Mutating a minibinder against a RidA family protein

The target was a RidA family protein from the Terrabacteria group, possibly a single domain of a longer chain. Its binding site combined a helical patch bearing aromatic side chains with loops carrying charged and polar ones.

Target sequence: MPITKHPQNHGLPWEDSFFFTQALKVGDTIYISGQFSHDDDGTFVGTGDVEAQIRQTYENIKKLLAKHGATIDNVVEEVVFVTDAKAAFQIVADVRKEVYAGLIPPANTLVQVGRLSLGRQLVEIKCVARI

Starting 75-residue minibinder: EIKLHKGSSKEEVEEAIKELRAILEEAEKAGHKELAALIKDLLDFADYKIDPEAFYAVFEMEEKQLYEEIKELRQ

The two are predicted to dock like this:
């Protein structure tokens, strides 16, 4: 029996070419692909600047949530992938404090990886949301 | 400059890669770290041997920033 899938994307060129969905809603769960720091035009933001990358990444997550009628308060789980955990640890925590100010923060994992899809990427954030 | 479009052949992509390698050398000699990092990311996708159409999609995402940074390099 097929399930009903409700896709939303940023509209960026490589979404079709690499064949994935940015934010896929199934029932009351929204599965968000790992996000990084592109702007609305697809331009990479924050080369060499992990804080700028984290902030833009959260903006991109919020945009996908909004396409499904959700907000950051709907995020129940984050996995934060970084290339340098020592450099990123406090910065990730500080930005998360700001992004989720006044809310109950999601479940969280921070993990260091050897390389993300782009060499300029210092961070990628994978989310699951519930509505 | 770099001649890529939707529908570019494998040969056209290979020529674009050659031009990107030349610009990378120029950026490295000049110490233009942002342009060098951008081009290295494009060349990484070439090393993955992705289809010409997929390479164009990656190039299209980077194209505006690439030309802005080339312009900065050559001023």
């Amino acid at each position: 029996m097929p399930i009903t899938k409700h896709p939303q994307n940023h509209g960026l060129p490589w979404e079709d070419s690499f064949f994935f969905t940015q934010a896929l809603k199934v029932g009351d769960t929204i599965y968000i692909s790992g996000q990084f720091s592109h702007d609305d035009d697809g331009t990479f933001v924050g080369t060499g600047d992990v804080e700028a990358q984290i902030r833009q990444t959260y903006e991109n997550i919020k945009k996908l949530l909004a396409k499904h009628g959700a907000t950051i308060d709907n995020v129940v789980e984050e996995v934060v992938f970084v290339t340098d955990a020592k450099a990123a640890f406090q910065i990730v925590a500080d930005v998360r404090k700001e992004v989720y100010a006044g809310l109950i923060p999601p479940a969280n994992t921070l993990v260091q990886v050897g390389r993300l899809s782009l060499g300029r990427q210092l961070v990628e954030i994978k989310c699951v949301a519930r509505i | 400059e770099i001649k890529l479009h939707k529908g570019s052949s494998k040969e056209e992509v290979e020529e674009a890669i050659k031009e990107l390698r030349a610009i990378l050398e120029e950026a490295e000699k000049a110490g233009h770290k942002e342009l060098a990092a951008l081009i290295k990311d494009l060349l990484d996708f070439a090393d993955y041997k992705i289809d010409p159409e997929a390479f164009y999609a990656v190039f299209e995402m980077e194209e505006k920033q690439l030309y802005e940074e080339i312009k900065e390099l050559r001023q």

On the target, Pro13, Trp14, Ser17 and Phe18 formed the helical patch, while the loops included Asp41 to Phe44 and Arg115 to Arg120. The binder faced them with helix 2, helix 3 and the connecting loop. Nothing was measured in the lab: the structures were predicted, and each effect was judged from the model's assessment of the interface. Every step mutated the current lead, meaning the best design so far, and was compared with it.

1. A57L and M61F altered helix 3, where Ala57 lay against target Pro13 and Trp14, and Met61 touched those two plus Leu12 and Gly42. The variant ranked worse and was dropped. Leu57 met target Ser17 instead, Phe61 kept only Trp14, and binder Glu60 lost Pro13. The bulkier pair probably fitted poorly around the target's proline.

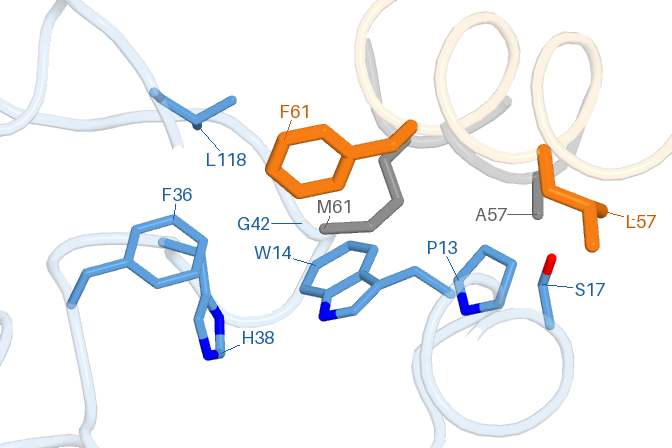
M61F and A57L near target Pro13, Trp14, Ser17 and Gly42, with old side chains in gray, new ones in orange and target residues in blue. Dashes in these pictures mark polar contacts in a single prediction; the text follows the consensus of the predictions, so the two can differ.

2. A36S and K40Q changed two helix 2 residues that had no steady contact with the target. The ranking was essentially unchanged, so the starting design remained the current lead. Neither new side chain engaged the target, which likely explained the tolerance.

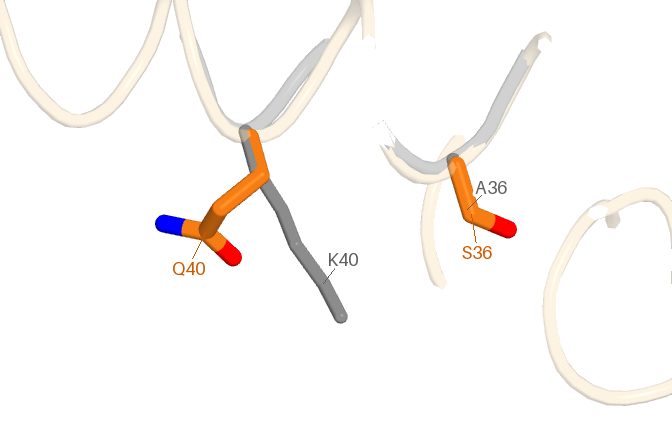
A36S and K40Q, with no target residue near enough to be drawn.

3. D41Y came with A54L. In helix 2, binder Asp41 had touched target Leu118, formed a salt bridge with Arg120 and hydrogen-bonded to the backbone of Gly119 and Arg120; in helix 3, Ala54 had rested on target Phe18. The pair was predicted to weaken binding greatly and was discarded. The binder sat differently, with Tyr41 on target Trp14 and Phe18 and Leu54 lacking a steady partner. A carboxylate can accept backbone hydrogen bonds while pairing with arginine, so losing it plausibly removed an anchor.

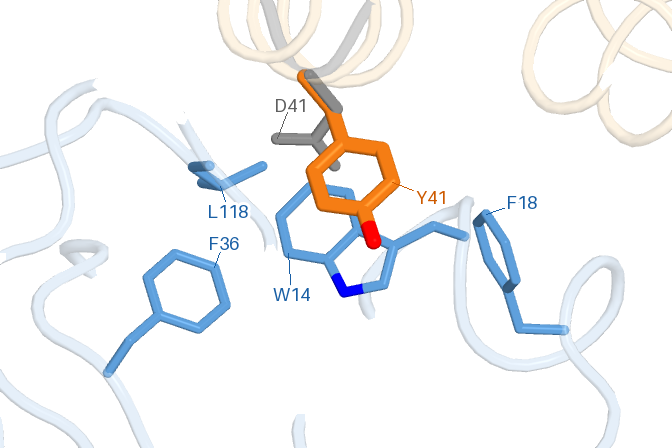
D41Y near target Trp14, Phe18, Phe36 and Leu118, with the old binder laid onto the new pose.

4. L38D, D44Q and I50Y replaced Leu38, which leaned on target Arg120, Asp44, which paired with target Arg115, and the loop residue Ile50, which touched target Phe18. This variant ranked far worse and was set aside. The model could not place it reliably, so blaming the loss of two aliphatic side chains and a salt bridge was only an inference.

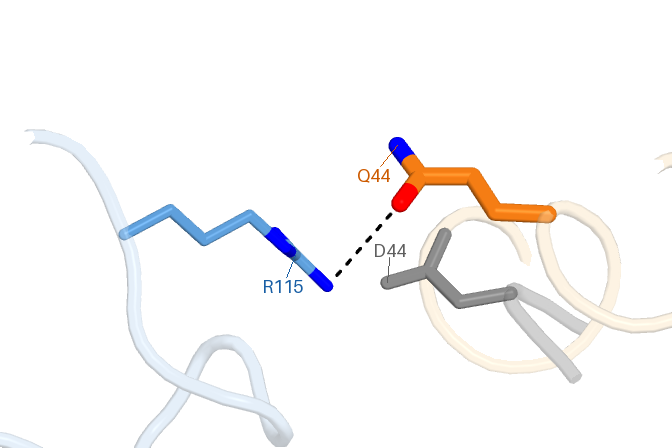
D44Q beside target Arg115.

5. A37T, D44E and Y48E all fell in helix 2. Ala37 had contacted target Arg120, Asp44 had paired with Arg115, and Tyr48 had grazed Arg115 and Ser117. The mutations were predicted to destabilize the complex and were not kept. Thr37 and Glu44 retained their partners, but Glu48 had none and the binder shifted. Despite some new contacts elsewhere, binder Asp41 and Phe45 lost target Leu118, and Phe45 also lost Phe18, suggesting a cost in hydrophobic packing.

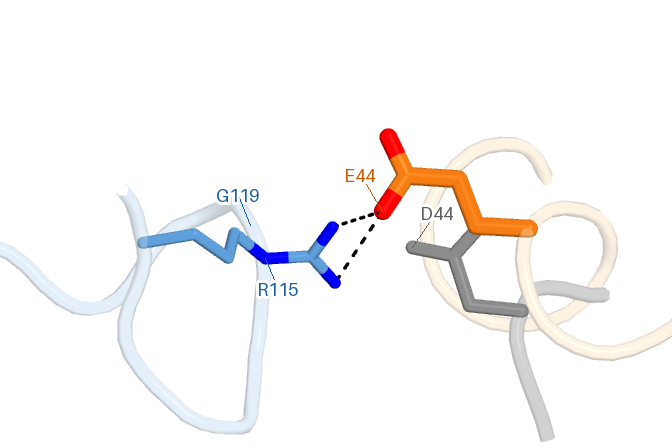
D44E with target Arg115 and Gly119.

6. L38Q, D41Q and D44Y replaced the binder's leucine against target Arg120 and the aspartates that paired with Arg120 and Arg115. The result was expected to be a much weaker binder and was dropped. No dependable binding arrangement emerged, perhaps because helix 2 had given up both of its salt bridges to this positively charged loop.

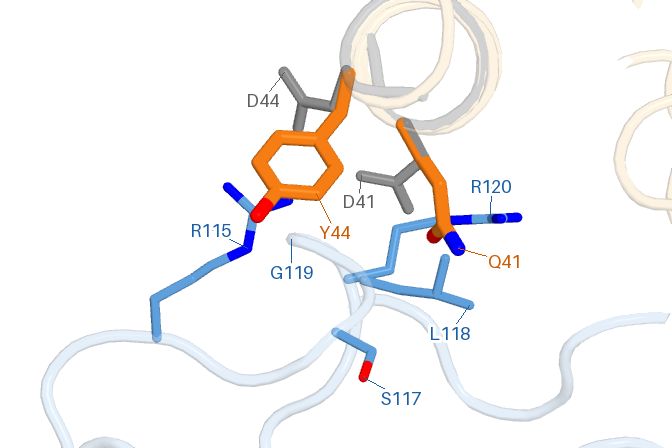
D41Q and D44Y near target Arg115 and Ser117 to Arg120, with the variant laid onto the earlier design's pose.

7. K49G changed a loop residue with no lasting target contact, and Q65K changed a helix 3 residue lying against target Thr43. The variant ranked better and became the current lead. Gly49 made no steady contact, Lys65 stayed on Thr43, and binder Met61 gained a backbone hydrogen bond to that threonine. Glycine's flexibility or the new lysine may have helped helix 3 settle, but their effects were not separated.

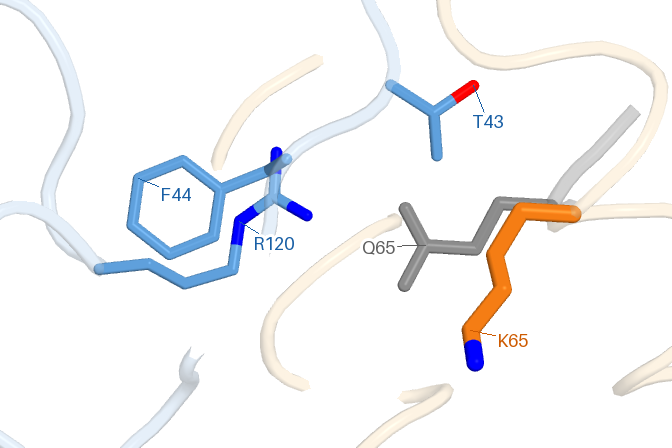
Q65K with target Thr43, Phe44 and Arg120.

8. E15A altered a helix 1 residue outside the interface, while E60L altered one in helix 3 that touched target Pro13. Together they were predicted to weaken binding, and neither was retained. Leu60 still reached Pro13, but binder Met61 no longer did, so the neighbouring packing may have been disturbed.

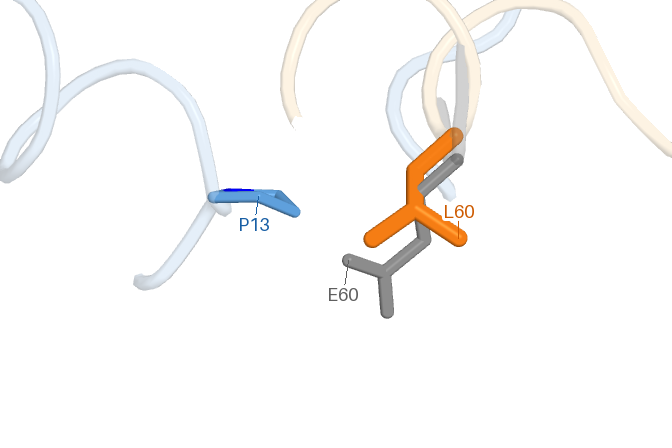
E60L beside target Pro13.

9. I50K and K65R replaced the loop isoleucine on target Phe18 and the lysine on target Thr43. This design ranked worse, leaving the current lead in place. Arg65 held on to Thr43, whereas Lys50 had no stable contact. The likelier cause was exchanging a hydrophobic partner of the aromatic ring for a charged side chain that prefers water.

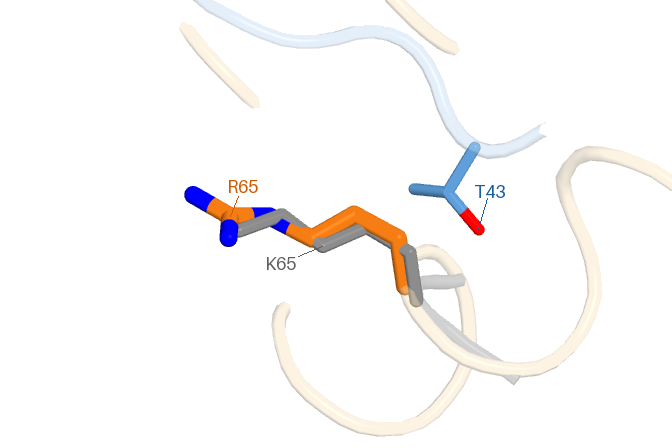
K65R beside target Thr43.

10. Y48A, M61P and Y67N came next. In the current lead, Tyr48 hydrogen-bonded to target Arg115, Met61 touched target Pro13, Trp14 and Gly42 and made a backbone hydrogen bond to Thr43, and Tyr67 in helix 3 had no steady partner. The trio was predicted to stabilize the complex and was carried forward. Pro61 preserved those methionine contacts, while Ala48 and Asn67 stayed off the target. Binder Glu62 gained target Thr43, although Phe45, Ala57 and Glu60 lost their packing with target Phe18, Trp14 and Pro13, respectively. Proline's compact, rigid ring may have suited this spot, but the contacts did not clearly explain the gain, and no single mutation could be credited.

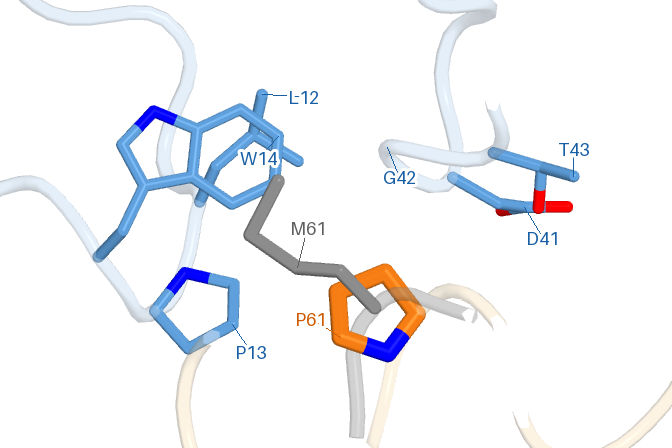
M61P among target Leu12, Pro13, Trp14, Asp41, Gly42 and Thr43.

11. E15A and E60L returned, joined by K33Y in helix 2. Glu15 and Lys33 had no steady target contacts, and Glu60 now only brushed target Pro13. Predicted binding was about the same, and the current lead stood. Ala15 and Tyr33 remained unengaged, Leu60 also just brushed Pro13, and binder Ala57 regained target Trp14. Position 60 may have mattered less than in step 8 because it had become peripheral.

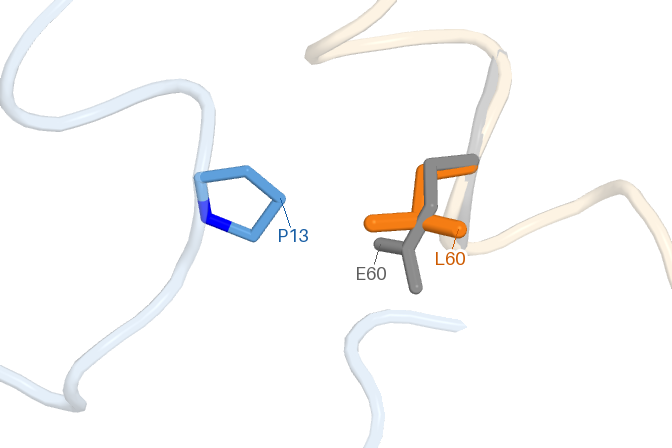
E60L with target Pro13.

12. P61K and E62L changed neighbours in helix 3. Pro61 had nestled against target Pro13, Trp14 and Gly42; Glu62 had touched target Thr43, hydrogen-bonded to the Phe44 backbone and paired with Arg120. The variant ranked far worse and was discarded. Its placement was uncertain, possibly because leucine could not replace the glutamate's polar bonds and lysine brought charge to a largely nonpolar spot.

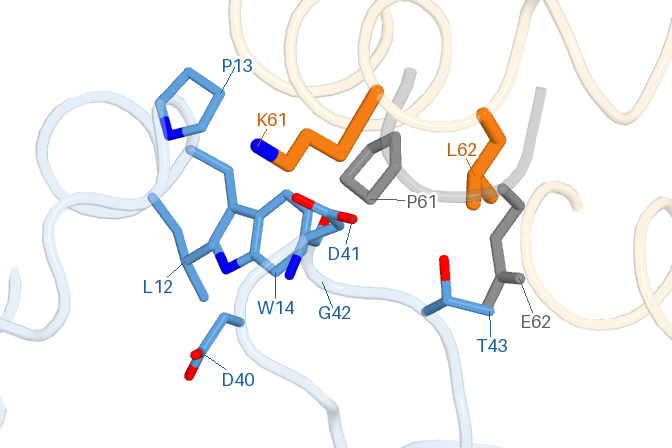
P61K and E62L near target Leu12 to Trp14 and Asp40 to Thr43.

13. D44N and P61F replaced the aspartate paired with target Arg115 and the proline beside target Pro13 and Trp14. A much weaker binder was expected, and both were dropped. Asn44 scarcely reached Arg115. Phe61 added target Leu12 and Asp41 to the proline's contacts, but binder Glu62 and Lys65 lost Thr43, and Glu62 lost its bond to target Phe44. The extra packing apparently could not offset a missing salt bridge and a looser hold further along helix 3.

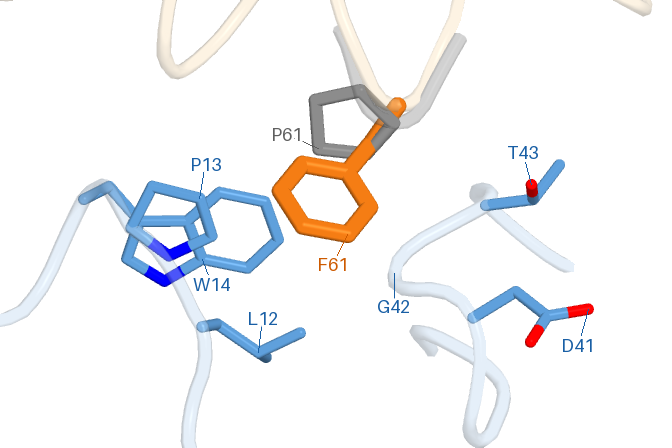
P61F among target Leu12, Pro13, Trp14, Asp41, Gly42 and Thr43.

14. L38S, D41E and E62I changed three binder residues around target Arg120: the leucine had lain against it, and both acids had formed salt bridges with it. The combination was predicted to destabilize the complex severely and was not kept. The model found no convincing way to seat it, suggesting that too much of the arginine's surroundings had changed at once.

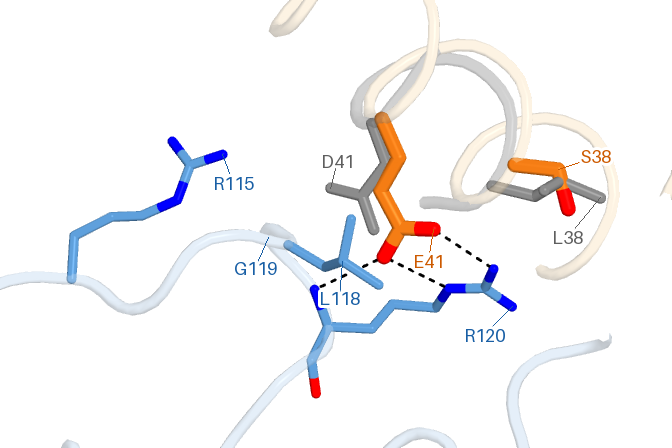
D41E and L38S near target Arg115, Leu118, Gly119 and Arg120.

15. D41E was then combined with A57R and E60I. Binder Asp41 had gripped target Leu118 to Arg120, while Ala57 touched target Pro13 and Glu60 skimmed it. The variant ranked worse and was set aside. Glu41 kept the aspartate's contacts, Arg57 added a salt bridge to target Asp16, and Ile60 settled on Pro13. However, binder Lys65 left target Thr43 and lay near Arg120, where repulsion between positive charges may have outweighed the gains.

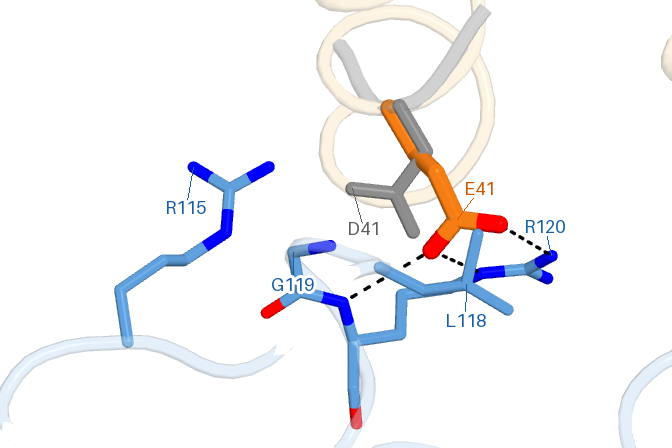
D41E with target Arg115, Leu118, Gly119 and Arg120.

16. L38K replaced the leucine against target Arg120, and E53Q replaced a helix 3 glutamate hydrogen-bonded to target Ser17. Binding was predicted to weaken, so the current lead stayed. Lys38 still lay against Arg120, Gln53 hardly reached Ser17, and binder Glu62 and Lys65 lost their hold on the target's Thr43 loop. A positive charge beside arginine and the lost hydrogen bonds were both plausible causes.

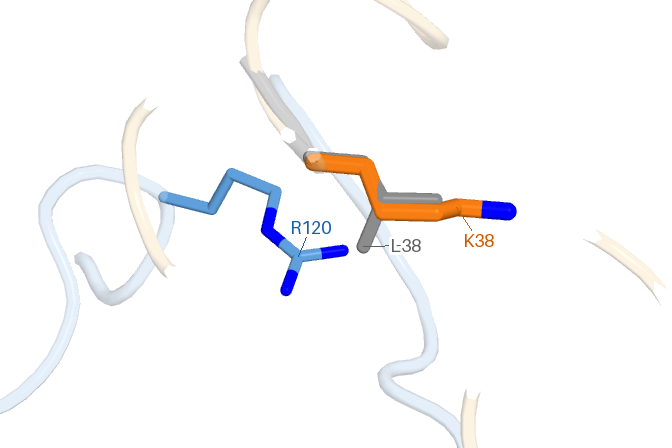
L38K beside target Arg120.

17. D41W, A54F and P61H put aromatic rings where binder Asp41 had held the target's Arg120 loop, Ala54 had met Phe18, and Pro61 had met Pro13, Trp14 and Gly42. The design ranked far worse and was dropped. It could not be positioned with confidence; crowding and loss of the carboxylate were reasonable guesses at why.

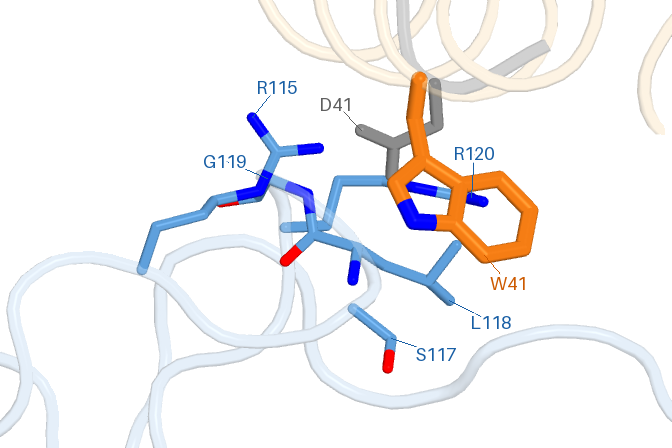
D41W near target Arg115 and Ser117 to Arg120, with the variant laid onto the earlier design's pose.

The best design came from step 10 and carried Y48A, K49G, M61P, Q65K and Y67N. It ranked far better than the start, and its interface was predicted with confidence.

Final sequence: EIKLHKGSSKEEVEEAIKELRAILEEAEKAGHKELAALIKDLLDFADAGIDPEAFYAVFEPEEKKLNEEIKELRQ

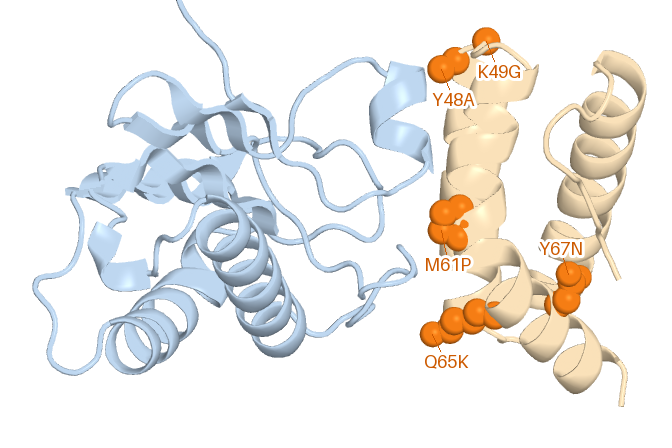
The whole final complex, with the target in pale blue, the binder in pale orange and side chains that differ from the start as orange spheres.

Because mutations always came in groups, preferences at single positions remained inferences. The predictions favored acidic side chains facing the target's arginines: binder Asp41 at Arg120 and its loop backbone, Asp44 at Arg115, and Glu62 linking Arg120 to the Phe44 backbone. Around these they favored nonpolar packing, with binder Ala37 and Leu38 on target Arg120, Phe45 on Leu118, and Ile50, Ala54 and Val58 on Phe18. Compact Ala57 and Pro61 suited the target's Pro13 region, while binder Glu53 and Lys65 met Ser17 and Thr43. The predictions disfavored combinations that removed the anchoring acids, put charge at binder positions 38 or 50, enlarged the alanines at 54 or 57, or placed an aromatic ring at 61, even when new contacts appeared.